Q: The target is a DUF4829 domain-containing protein from Acetoanaerobium, and the binder is a nanobody. How does the starting design sit on it?

Target sequence: MENSEALKVLHHLEDLLKQEDNKAIYDLMTHDFKSRVGMDHYLRLEKYRLNLSLPLCLVHIYEASDEKMMLRVKQESKSDHESFANILFVKEEEMWKLSGVLT

Starting design: EVQLVESGGGLVQPGGSLTLSCAASGSGFNFYITAWYRQAPGKKRELVAGIVFKEIKLYMDSVKGRFTISRDNAKNSVYLQMNSLRAEDTAVYYCAALNEGNYGLQIEFKYWGQGTLVTVSS

A: The binder's CDR2 lies on target strands around Met70 and Leu88. In CDR3, Leu105 nestles among hydrophobic target side chains, and both it and Ile107 pair their backbones with target Val101. Framework Tyr37 hydrogen-bonds to the backbone of target Thr103. Numbering is sequential along each chain, not by an antibody scheme. All structures and outcomes here are computed predictions, not laboratory measurements.

Q: What does Q106N do in the binder's CDR3?

A: It is predicted to be helpful, making this variant the incumbent, the best design so far and the base for further changes. Gln106 rests against target Val101, whereas Asn106 meets target Leu50 and Asn51 and hydrogen-bonds to the backbone of Lys47, Arg49 and Asn51. The shorter amide seems better placed for that backbone.

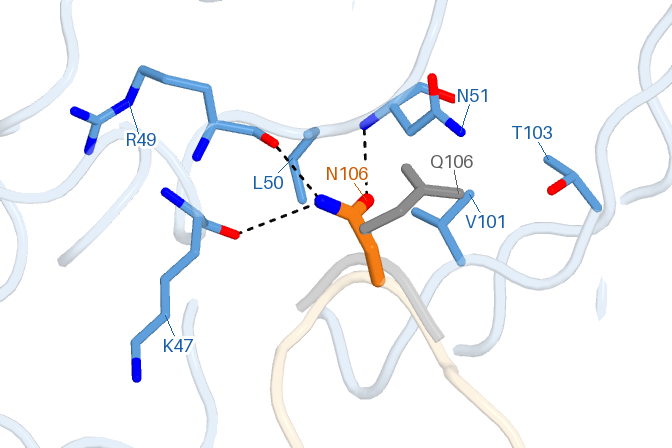
Q106N beside target Lys47, Arg49, Leu50 and Asn51, with the old side chain gray, the new orange and the target blue. Here and below, any dashes link polar atoms that lie close in one sampled model; the discussion ignores those that don't recur across predictions.

Q: What about I56P, Y103L and I107V together?

A: They are predicted to be very harmful. Binder Ile56 covers target Tyr62, Glu63, Ala64 and Met70, but proline keeps only Tyr62. Binder Val107 loses target Leu88, although Leu103 gains a backbone hydrogen bond to target Arg36. Thinner packing may be responsible, but no change is isolated.

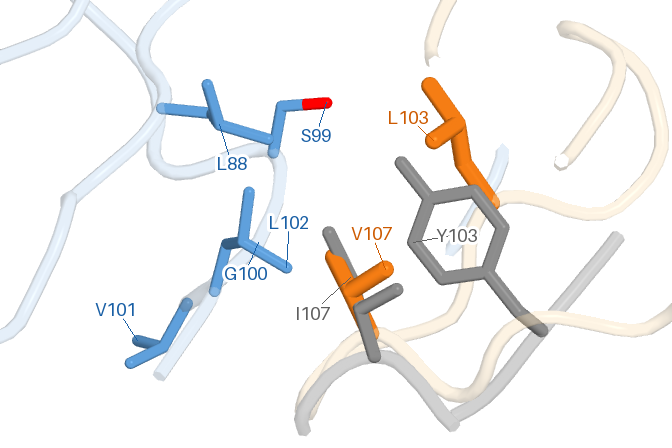
I107V and Y103L with target Leu88, Val101 and Leu102.

Q: And F53Y, E55S and I107V?

A: This variant is also predicted to be very harmful. The pose shifts, and binder residue 53 leaves target Lys68, Leu88 and Val90 for Ser99 and Gly100. Binder Ser55 loses target Ala64, and Val107 no longer reaches target Leu88.

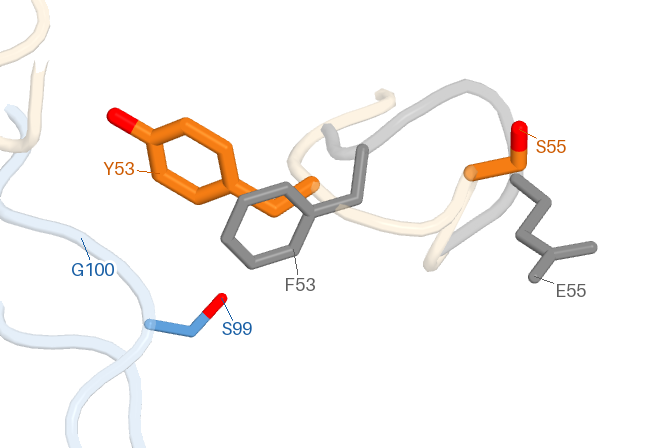
F53Y and E55S near target Ser99 and Gly100, with the old binder laid onto the new pose.

Q: How does V52F fare in CDR2?

A: It is predicted to be harmful. The ring keeps valine's contacts with target Met70 and Leu88 and adds Leu102. However, binder Tyr37 loses its hydrogen bond and Ile56 leaves target Tyr62 and Ala64, suggesting that the bulk unsettles other contacts.

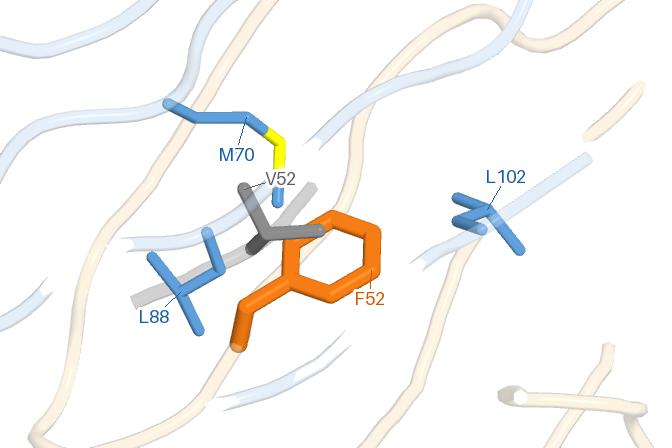
V52F with target Met70, Leu88 and Leu102.

Q: What happens with V52T, F53Y and Y59S?

A: Together they are predicted to be very harmful. The binder shifts, and neither Thr52 nor Tyr53 holds a steady contact, giving up their hydrophobic packing around target Leu88. Binder residue 59 only grazes the target before and after.

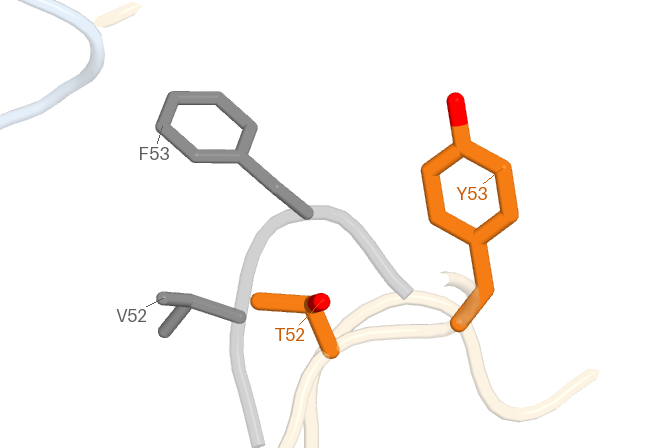
F53Y and V52T, with the old binder laid onto the new pose and no target residue close enough to draw.

Q: What does I56T do?

A: The change is predicted to be harmful. Threonine hydrogen-bonds to target Lys68 but abandons the patch around Tyr62 and Met70. The pose shifts and binder Tyr37 loses its hydrogen bond. The new polar contact apparently cannot repay those losses.

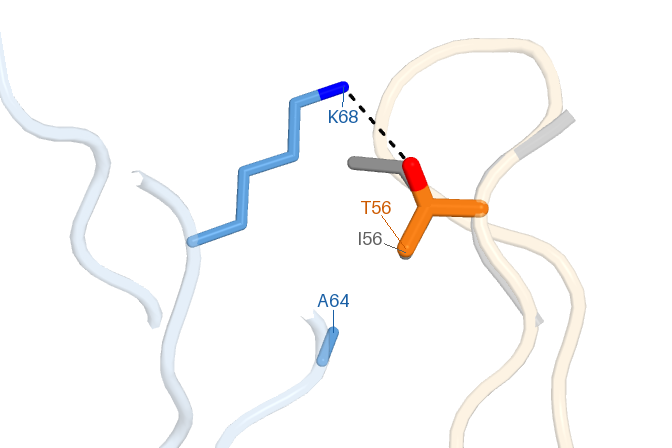
I56T near target Ala64 and Lys68, with the old binder laid onto the new pose.

Q: How about F53H, Y59Q and I107M?

A: The prediction is that they are very harmful. Binder His53 has no steady contact, Gln59 stays marginal, and Met107 keeps its backbone pairing while exchanging target Leu88 for Gly100. Losing the phenylalanine's packing is a plausible cause, though not an isolated one.

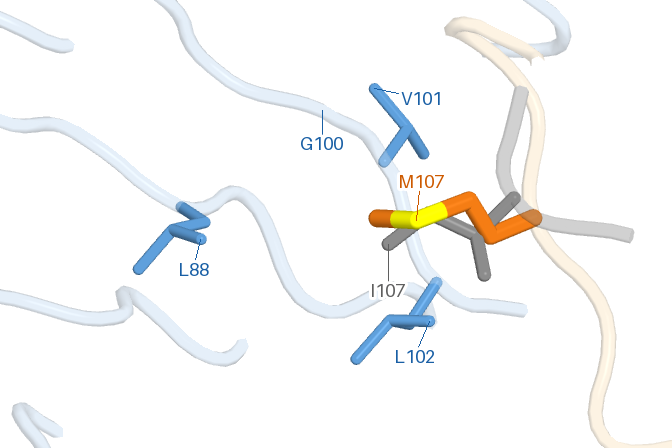
I107M with target Leu88, Gly100, Val101 and Leu102.

Q: And L58K, N106G and I107L?

A: This combination is predicted to be very harmful. In the incumbent, Leu58 touches target Met70, Asn106 bonds to target backbone, and Ile107 lies along target Val101 and Leu102. The variant's placement is too uncertain for its contacts to explain the result.

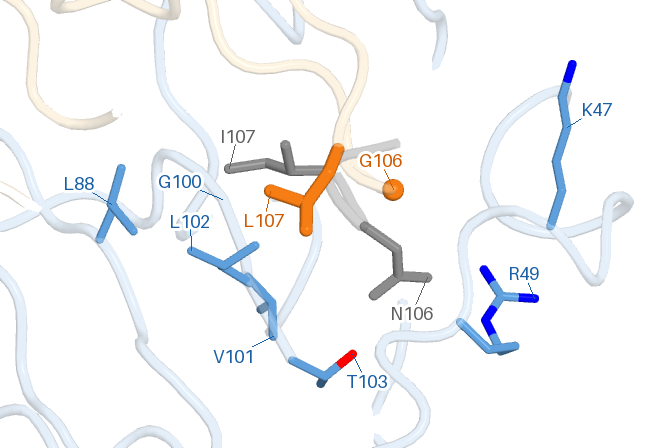
N106G and I107L with target Lys47, Arg49, Leu88 and Val101.

Q: What comes of E55L, K57I and F109L?

A: They are predicted to be helpful, and join Q106N in the new incumbent. Binder residue 55 loosens its contact with target Ala64, residue 57 still grazes target Tyr62, and residue 109 still rests on target Leu102. These contacts do not explain the gain, and no single change can take the credit.

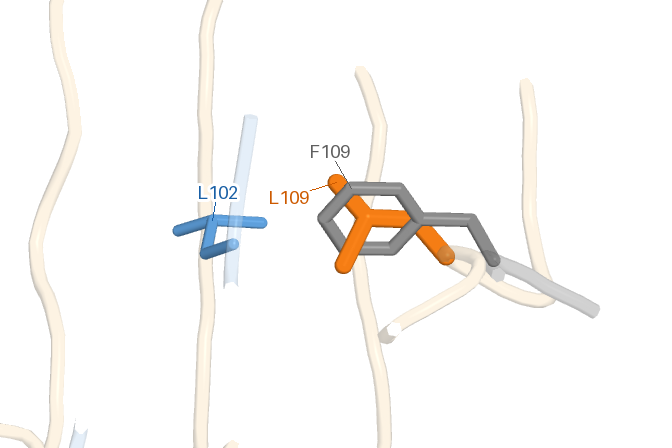
F109L with target Leu102.

Q: What does F53L do to this incumbent?

A: It is predicted to be harmful. Binder Phe53 spans target Ala64, Lys68, Met69, Leu88 and Val90, while leucine reaches only Leu88. New contacts elsewhere, with target Tyr62 and His81, seem not to compensate.

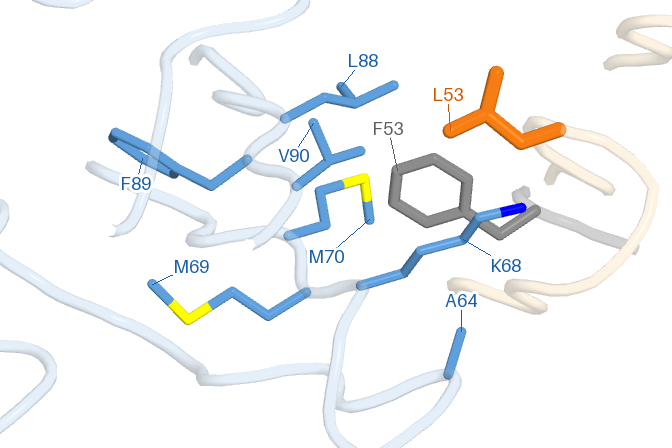
F53L with target Ala64, Lys68, Met69, Leu88 and Val90.

Q: And F53N?

A: Asparagine is predicted to be harmful too, retaining only target Lys68. Taken with leucine, this suggests that the patch suits a broad, nonpolar ring.

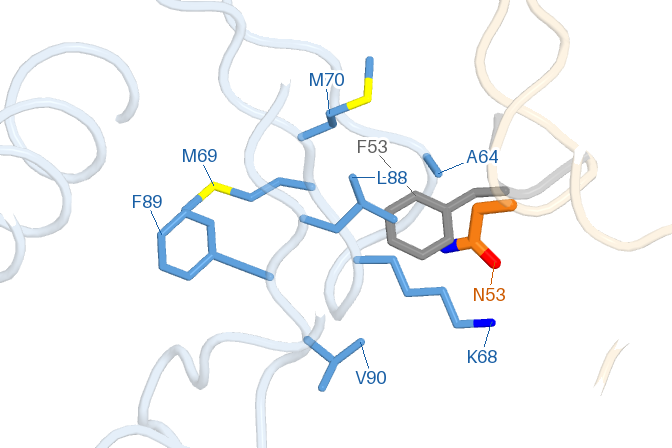
F53N with target Ala64, Lys68, Met69, Leu88 and Val90.

Q: How do V52F, I56T and L105I fare together?

A: The variant is predicted to be very harmful. Binder Ile105 keeps its backbone pairing but trades target Tyr42 and Tyr48 for Ser99 and Gly100. Binder Phe52 adds target Leu102, Thr56 touches only target Lys68, and the pose shifts. V52F and I56T are each unfavorable alone, so the share of L105I is unclear.

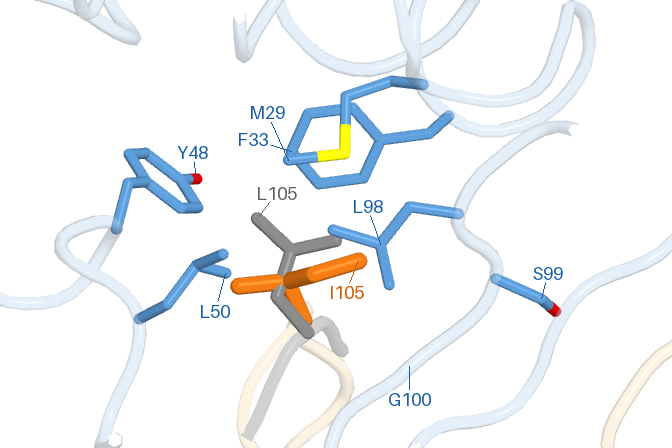
L105I with target Met29, Phe33, Tyr48 and Leu50.

Q: What about I56T alone, on the present incumbent?

A: Here it is predicted to be very harmful. Threonine again leaves its patch for target Lys68, now without a hydrogen bond. As the binder shifts, its Val52 loses target Met70 and its Tyr37 releases target Thr103.

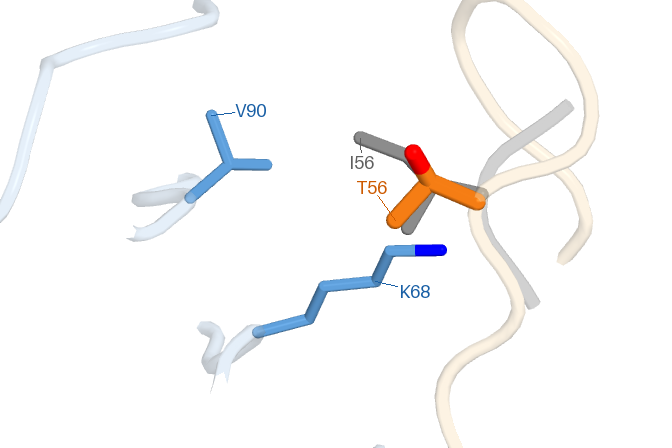
I56T near target Lys68 and Val90, with the old binder laid onto the new pose.

Q: What does N102D do in CDR3?

A: The predicted effect is harmful. Binder Asn102 lies against target Arg36 and hydrogen-bonds to it, while aspartate makes no steady contact. An opposite charge near an arginine does not guarantee a salt bridge.

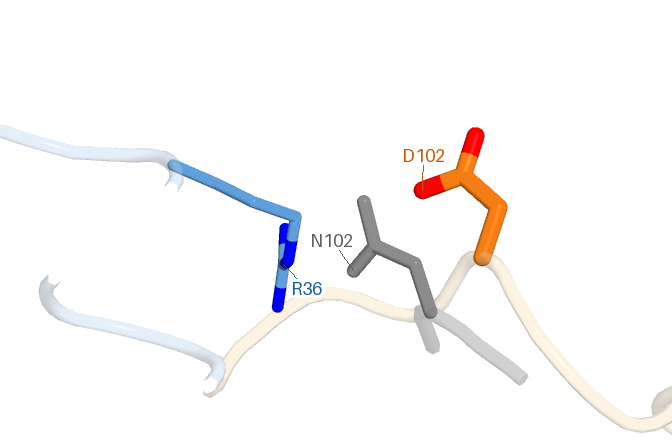
N102D with target Arg36.

Q: And I56T, G101D and L105I?

A: These are predicted to be very harmful. The pose shifts, binder Thr56 touches only target Lys68, and Ile105 exchanges target Tyr42 for Gly100. Binder residue 101 has no steady contact either way. I56T could account for a loss this large by itself.

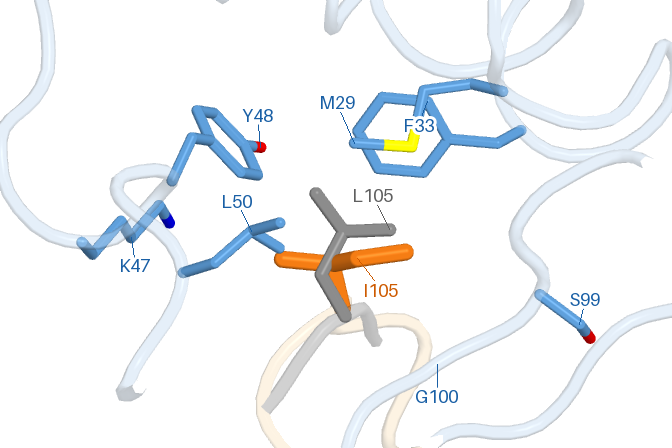
L105I with target Met29, Phe33, Tyr48, Leu50 and Gly100.

Q: How does G104L fare?

A: It is predicted to be harmful. Glycine has no steady contact and leucine merely brushes target Ser99 and Gly100, so contacts explain little. CDR3 may need glycine's backbone freedom here.

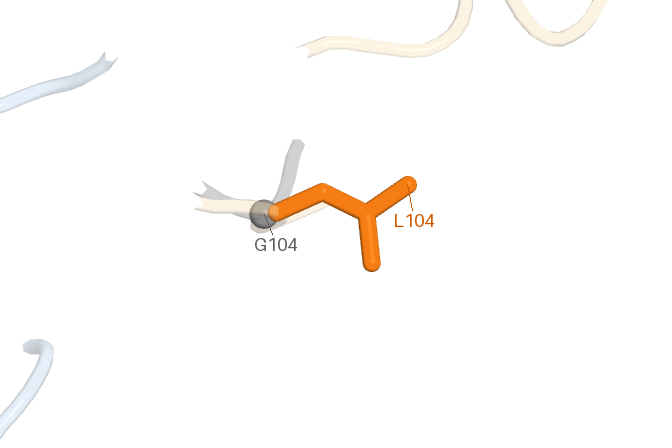
G104L, with no target residue close enough to draw.

Q: What about N106V?

A: Valine is predicted to be harmful. It still touches target Leu50, but its side chain cannot make the hydrogen bonds to the backbone of Arg49 and Asn51, which are probably what make asparagine valuable.

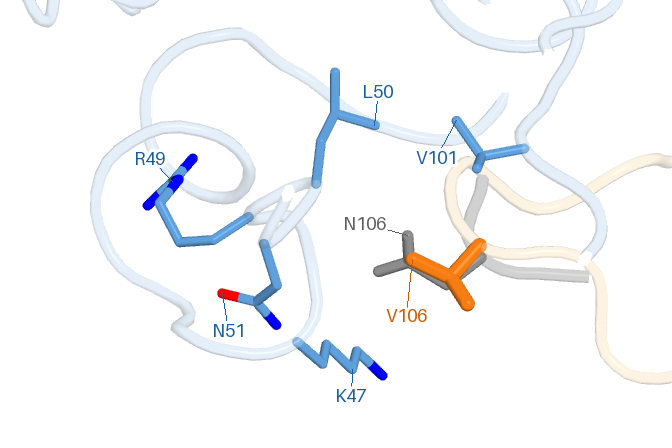
N106V with target Arg49, Leu50 and Asn51.

Q: And V52F, L58I and L105I?

A: The set is predicted to be very harmful. Binder Phe52 adds target Leu102 and Ile58 adds target Tyr62, but Ile105 loses target Tyr42. The pose shifts, costing binder Tyr37 its hydrogen bond and Phe53 its hold on target Lys68 and Val90.

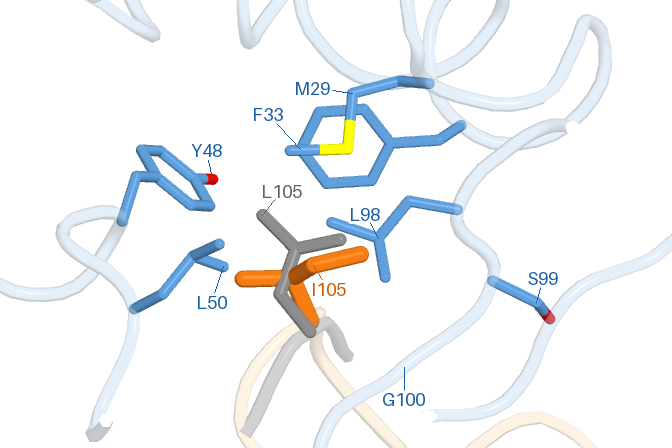
L105I with target Met29, Phe33, Tyr48 and Leu50.

Q: Which design is best overall?

A: The incumbent carrying Q106N, E55L, K57I and F109L. It is predicted to be far better than the start, with a confidently modelled interface.

Final design: EVQLVESGGGLVQPGGSLTLSCAASGSGFNFYITAWYRQAPGKKRELVAGIVFKLIILYMDSVKGRFTISRDNAKNSVYLQMNSLRAEDTAVYYCAALNEGNYGLNIELKYWGQGTLVTVSS

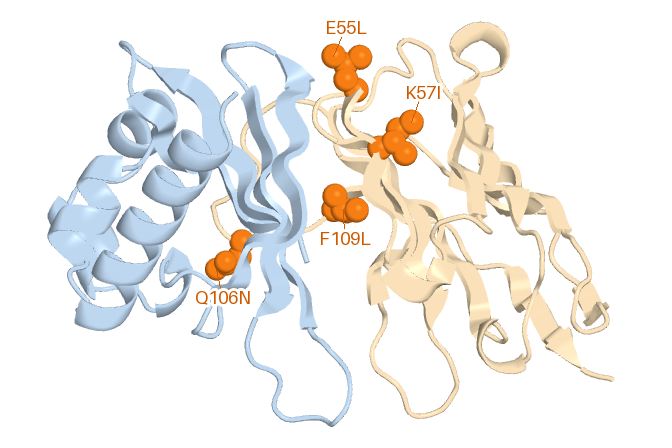
The whole final complex, with the target pale blue, the binder pale orange and side chains that differ from the start as orange spheres.

Q: What does this target want from a binder?

A: The predictions favor closely fitted nonpolar side chains in CDR2: compact Val52 on target Met70 and Leu88, aromatic Phe53 between target Lys68 and Val90, and Ile56 across target Tyr62 to Ala64.

In CDR3 they favor neutral amides, with Asn106 bonding to target backbone around Arg49 and Asn102 meeting target Arg36, plus glycine at 104. Binder Leu105 and Ile107 supply hydrophobic packing and backbone pairing with target Val101, though neither is changed alone. Binder Leu55, Ile57 and Leu109 are supported only as a group.

On the binder, the predictions argue against a bulky ring at 52, smaller or more polar side chains at 53 and 56, aspartate at 102 and valine at 106. They also disfavor gaining local contacts at the cost of shifting the pose or breaking the hydrogen bond from framework Tyr37 to target Thr103.